# Designing a minibinder for a Bacteroidota rhodanese domain-containing protein

An isoleucine flanked by positively charged side chains marks the binding site on this target, a rhodanese domain-containing protein from Bacteroidota.

Target sequence: MISGISEAKLKDWEQAQKPFQLIDVREADERVAHNIGGDWIPLGEIIRRREEISREIPVVFYCRKGIRSQIAIQRLLGTGQFNSDLLFNLTGGIGEG

Starting binder, a helical miniprotein of 84 residues: DNNVSDDAMEELANDVFTKLQEKDPAAFQAMYAALEAGEDPDSPIMQRHARRILKVSPAFARFVREHRNGPRRFFRFMLRLFRQ

All structures and effects on binding described here are computed, and none has been tested experimentally. Each trial changes binder residues in the template, meaning the best design so far.

## Trial 1

F82, in the binder's fifth helix, rests against target I71, and its backbone hydrogen-bonds to target R75. Would the binder bind better or worse after F82→M?

Better, by prediction, and the change enters the template. Methionine keeps both contacts, although binder Q84 loses its backbone hydrogen bond to target R75. A flexible side chain may fit against the isoleucine more easily than a rigid ring.

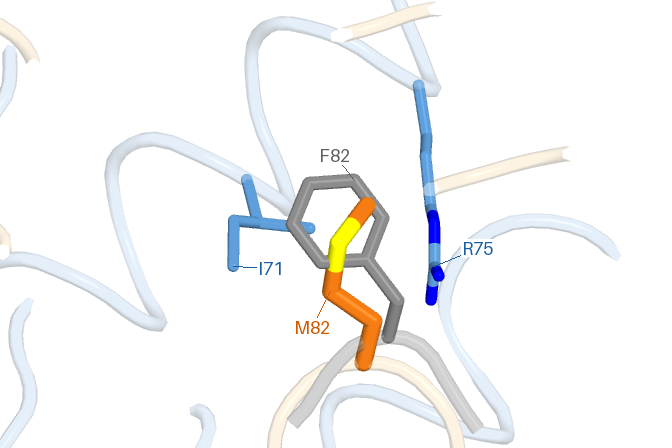
F82→M beside target I71 and R75, with the old side chain gray, the new one orange and target residues blue. These views use one predicted model apiece and draw its polar contacts as dashes; a bond that most other predictions lack is treated as absent in the text.

## Trial 2

In the binder's first helix, E11 forms a salt bridge with target K65, A13 touches target I67, and Q21 meets target M1. Is binding diminished in the E11→D/A13→M/Q21→M variant?

Yes, predicted binding is greatly diminished, so the template stays. No reliable bound arrangement emerges. Methionine at position 13 may crowd target I67, but the three changes cannot be separated.

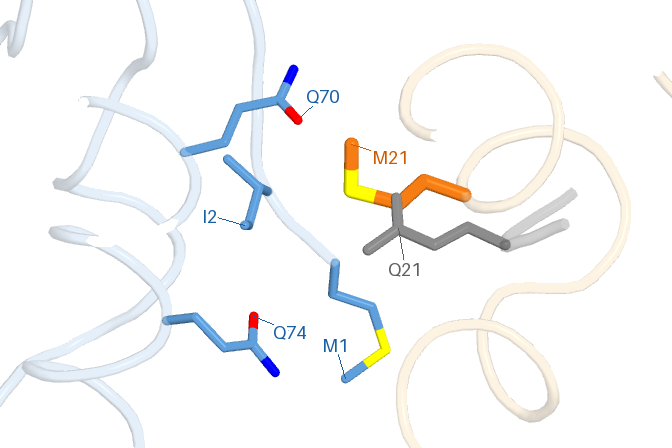
Q21→M with target M1, I2, Q70 and Q74.

## Trial 3

Binder Y32, in the second helix, lies against target Q74, while A59, in the fourth, makes no lasting contact. Should Y32→F/A59→R be avoided?

No, it boosts predicted binding, and both changes are carried forward. F32 touches target I71 as well as Q74, binder F17 also reaches target I71, and binder N14 gains a hydrogen bond to target Q70. Removing the hydroxyl plausibly lets the ring settle against a nonpolar surface, though R59, still without steady contact, could contribute indirectly.

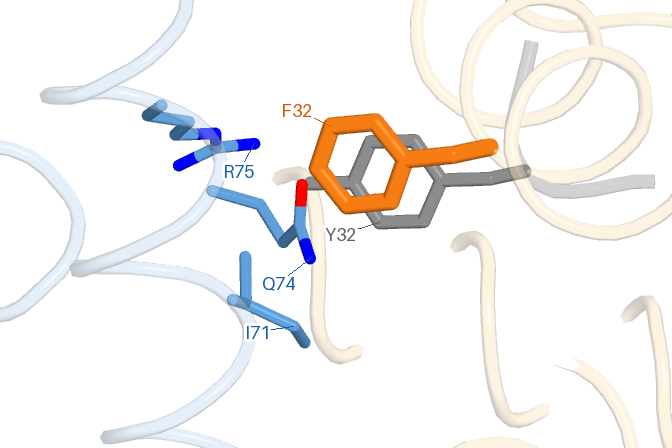
Y32→F with target I71, Q74 and R75.

## Trial 4

Binder E11 pairs with target K65, A13 touches target I67, and F17 covers target I67, Q70 and I71. What would you expect from E11→L/A13→Q/F17→H?

Expect much weaker binding, and the template stands. The variant cannot be placed on the target with confidence. Removing a salt bridge while putting polar groups against isoleucines probably mismatches the surface in several places.

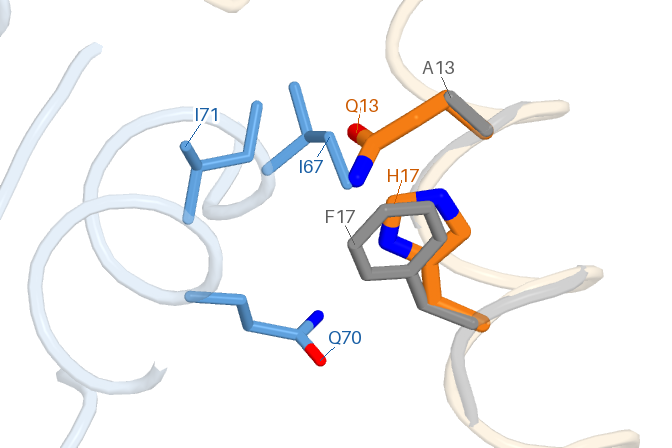
F17→H and A13→Q, laid onto the template's pose, with target I67, Q70 and I71.

## Trial 5

Binder E10 forms salt bridges with target R64 and R68 and lies along K65 and I67, while binder Q21 touches target M1. Would binding be better or worse after E10→Q/Q21→A?

Worse, the model suggests, so neither change is kept. Q10 retains the packing without the salt bridges, and A21 only grazes target M1. Binder N14 also loses its hydrogen bond to the target K65 backbone. The missing charge is a likely cause, apparently not offset by a new salt bridge from binder D6 to target R64.

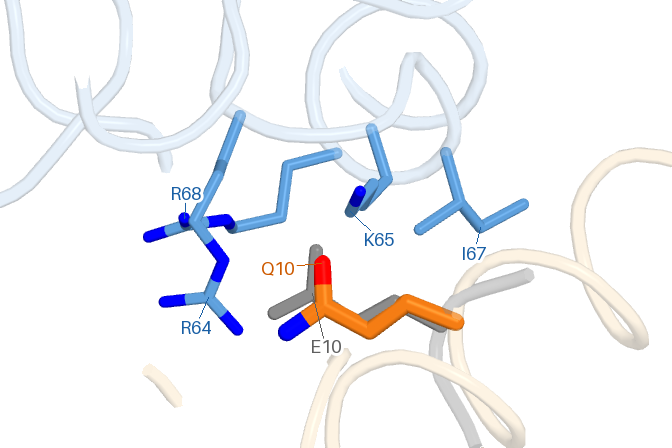
E10→Q with target R64, K65, I67 and R68.

## Trial 6

L79, in the binder's fifth helix, has no consistent contact with the target. Is binding diminished in the L79→N variant?

No, it is predicted to be about the same, and the template keeps leucine. Binder D7 gains a salt bridge with target K65, but N79 itself stays out of the interface, which may be why so little changes.

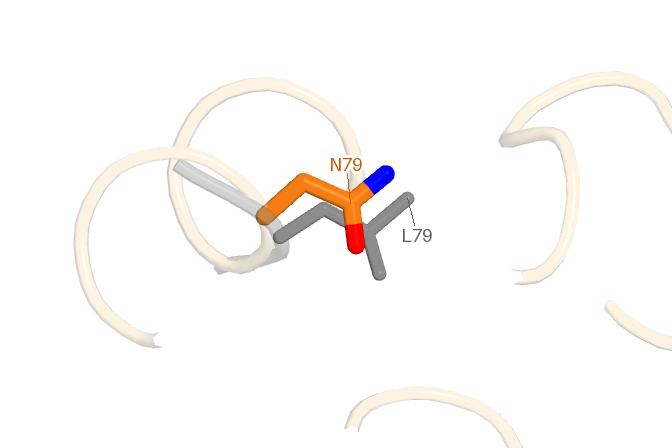
L79→N, with no target residue near enough to draw.

## Trial 7

Binder D6 grazes target R64, and E11 pairs with target K65. Binder N14 touches target I67 and hydrogen-bonds to target Q70 and the K65 backbone. Should D6→E/E11→D/N14→Y be avoided?

No, computed binding improves, and all three changes join the template. E6 and D11 behave like their predecessors, while Y14 gives up the hydrogen bonds and lies against target G66. Glycine leaves backbone exposed, which may suit a flat ring, but no single change can be credited.

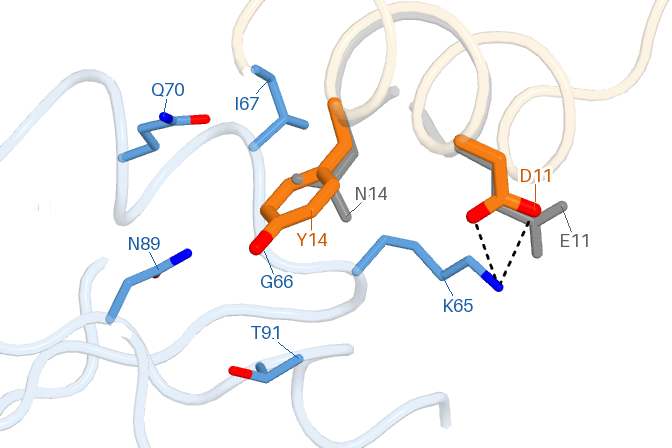
N14→Y and E11→D with target K65, G66, I67, Q70, N89 and T91.

## Trial 8

Binder E6 brushes target R64, A13 touches target I67, and Y14 covers target G66. What would you expect if E6→P/A13→L/Y14→H were applied?

Expect far weaker binding, so the changes are dropped. P6 makes no steady contact, and both L13 and H14 meet target I67. Binder Q21 gains a hydrogen bond to target Q70, but binder E10 and L81 lose their packing against target I67, as does binder E36 against target R75. The larger leucine may push its neighbors away, and proline may disturb the helix.

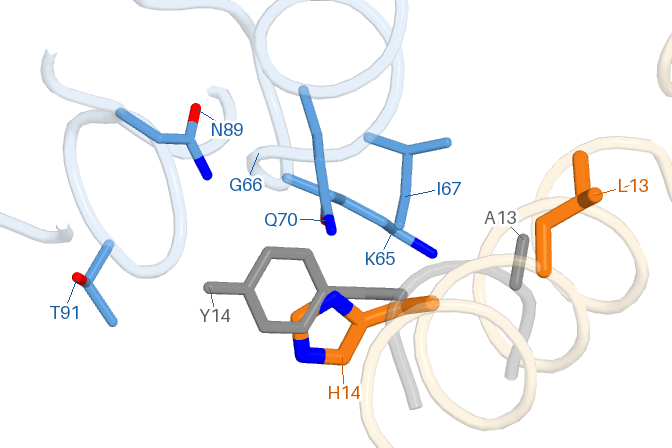
Y14→H and A13→L with target K65, G66, I67, Q70, N89 and T91.

## Trial 9

Binder E10 bridges target R64 and R68 while touching K65 and I67. Would the binder bind better or worse after E10→R?

Far worse, by prediction, and glutamate stays. No convincing complex forms. This lone change shows that the position matters, probably because arginine replaces attraction to the target's positive cluster with repulsion.

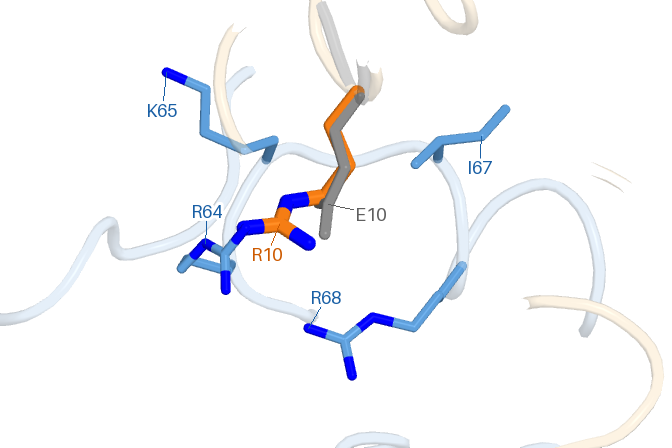
E10→R, laid onto the template's pose, with target R64, K65, I67 and R68.

## Trial 10

Binder E10 pairs with target R64 and R68, and two helical turns along, F17 spans target I67, Q70 and I71. Is binding diminished in the E10→S/F17→I variant?

Yes, modeled binding falls sharply, leaving the template as it is. The variant finds no dependable position on the target. Serine lacks glutamate's charge and reach, and isoleucine lacks the ring's breadth, so either could be responsible.

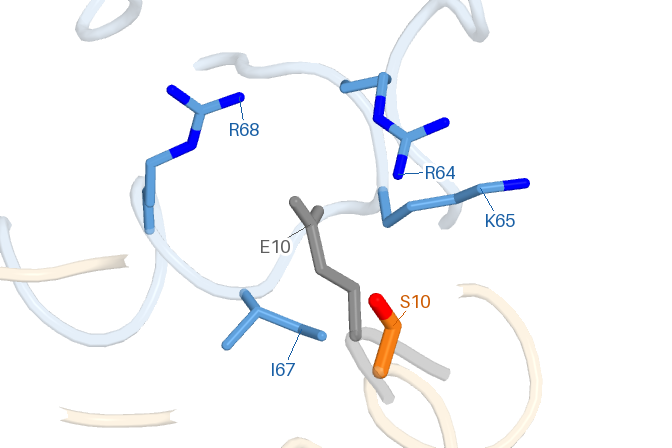
E10→S with target R64, K65, I67 and R68.

## Trial 11

Binder E10 again starts against the target's arginines, and F17 against its isoleucines. Should E10→D/F17→H be avoided?

Yes, predicted binding drops steeply, and neither change is adopted. The bound arrangement becomes uncertain even though the negative charge remains. Aspartate may be too short, or histidine, also present in trial 4, too polar.

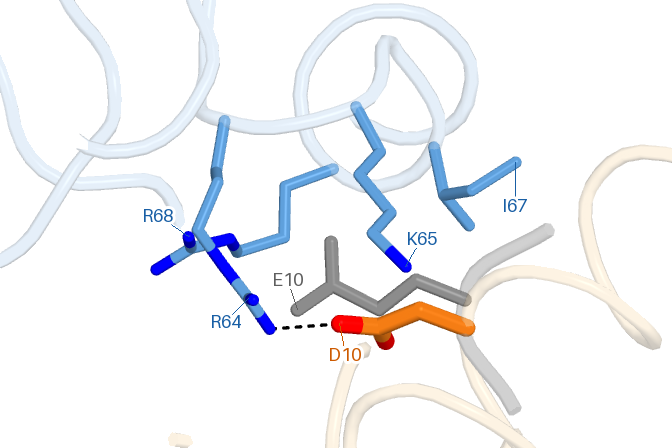
E10→D with target R64, K65, I67 and R68.

## Trial 12

Binder Y14 covers target G66. In the second helix, F28 touches target Q74, and E36 lies against target R75 in a salt bridge. What would you expect from Y14→L/F28→H/E36→R?

Expect much weaker binding, so the template holds. L14 only skims target K65, I67 and Q70, H28 loses steady contact, and R36 hydrogen-bonds to target Q74. The binder's C-terminal end gains contacts while its first helix sheds some. Lost aromatic packing and a positive charge near target R75 could both contribute.

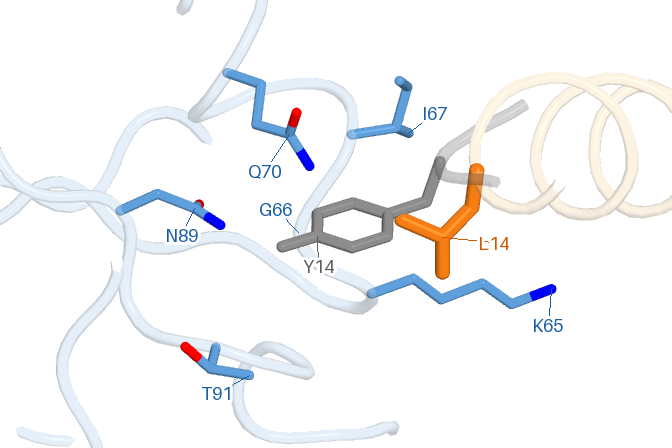
Y14→L with target K65, G66, I67, Q70, N89 and T91.

## Trial 13

Binder A13 sits against target I67, and Y14 against target G66. Would binding be better or worse after A13→M/Y14→N?

Much worse in the model, and the pair is set aside. N14 recovers its earlier hydrogen bonds, binder Q21 gains others, and M13 still touches target I67. However, binder E10, F17 and L81 lose packing against target I67, I71 and R68, respectively. Bulk at position 13 may wedge the surfaces apart.

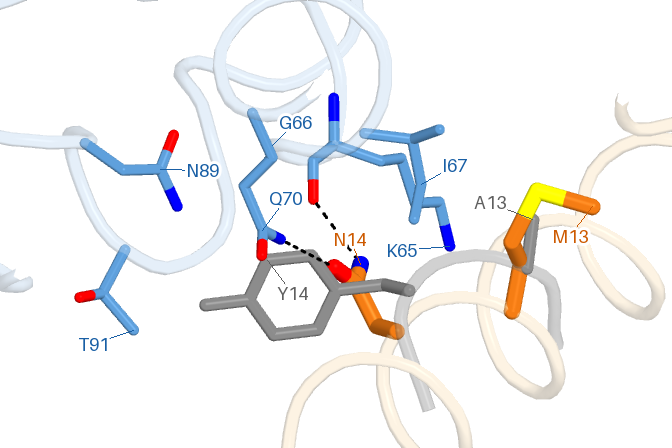
Y14→N and A13→M with target K65, G66, I67, Q70, N89 and T91.

## Trial 14

Binder D7 pairs with target R64, touches K65 and lies near the target's like-charged E96. Binder A13 meets target I67. Is binding diminished in the D7→N/A13→F variant?

Yes, it is predicted to be severely diminished, and the template is retained. No trustworthy placement emerges. The lost charge may matter, and phenylalanine may be too large for the space alanine occupies.

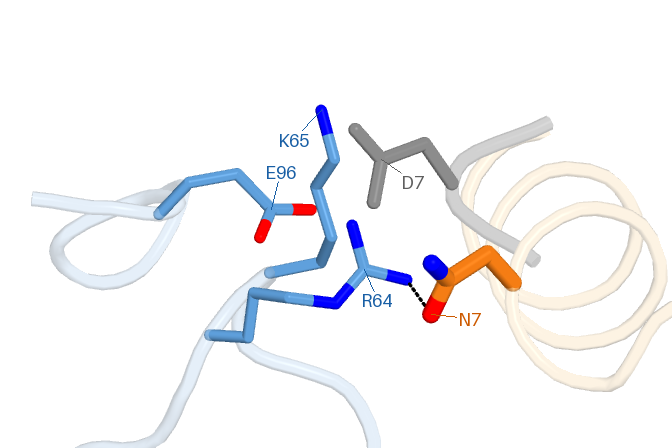
D7→N with target R64, K65 and E96.

## Trial 15

Binder E6 and T18 lightly brush target R64 and Q70, respectively, while Y14 covers target G66. Should E6→D/Y14→N/T18→N be avoided?

Not necessarily; it is roughly neutral in the prediction, though the template stays. D6 still brushes target R64. N14 hydrogen-bonds to the backbone of target K65 and I67, and both new asparagines bond to target Q70. These bonds may offset the loss of the ring and of some packing by binder D7 and Q21. Since N14 is tolerated here, M13 looks the likelier culprit in trial 13.

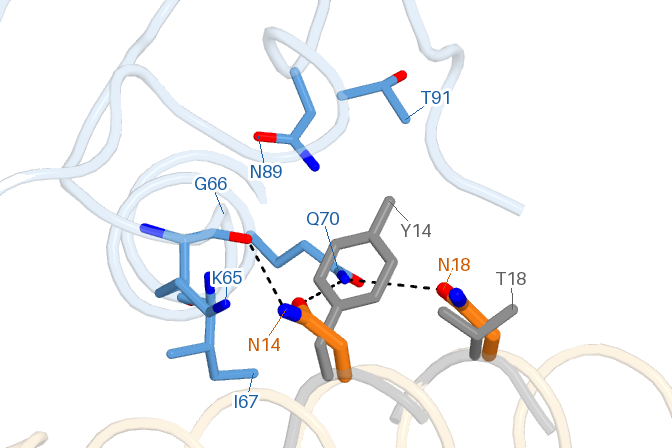
Y14→N and T18→N with target K65, G66, I67, Q70, N89 and T91.

## Trial 16

Binder Q21 touches target M1, and E36 forms a salt bridge with target R75. What would you expect if Q21→M/E36→Y were applied?

Expect far weaker binding, so neither change is kept. M21 reaches target M1 and I2, Y36 lies against target R75 without a salt bridge, and binder Q84 loses a hydrogen bond to target R68. The lost charge pair is a plausible cause, but methionine may share the blame.

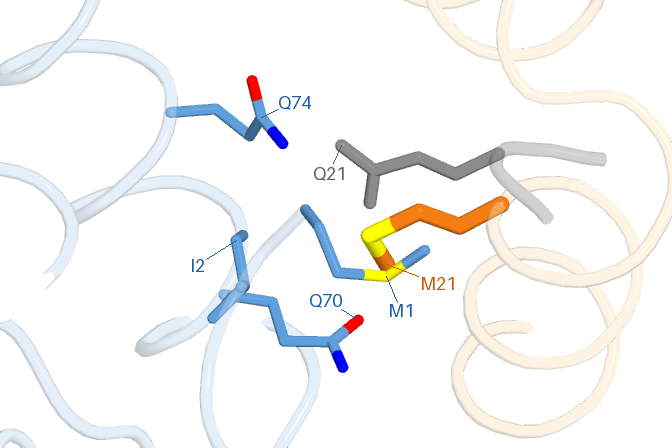
Q21→M with target M1, I2, Q70 and Q74.

## What this target wants from a binder

The best design overall comes from trial 7. It carries D6→E/E11→D/N14→Y/Y32→F/A59→R/F82→M, has a confidently modeled interface and is predicted to bind far better than the starting binder.

Final sequence: DNNVSEDAMEDLAYDVFTKLQEKDPAAFQAMFAALEAGEDPDSPIMQRHARRILKVSPRFARFVREHRNGPRRFFRFMLRLMRQ

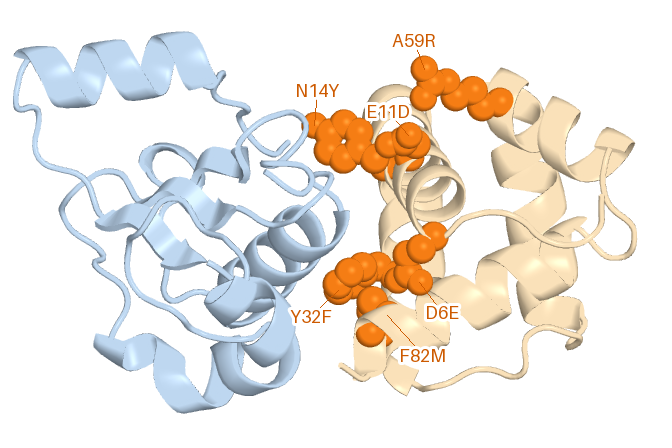
The final complex, with the target pale blue, the binder pale orange and side chains that differ from the start as orange spheres.

The predictions favor a nonpolar center over target I67 and I71, built from binder A13, F17, F32, L81 and M82, with F28 alongside on target Q74. Methionine is preferred to phenylalanine at position 82. Position 13 appears to need a small side chain and position 17 a nonpolar ring, although both were only changed alongside other residues. Position 14 accepts tyrosine against target G66 or, in suitable company, a hydrogen-bonding asparagine.

Around that center, the predictions favor acidic binder residues: above all E10 facing target R64 and R68, with D7, D11 and E36 facing target R64, K65 and R75, respectively. They argue against removing or reversing these charges, enlarging position 13, and putting polar side chains in place of the interface phenylalanines.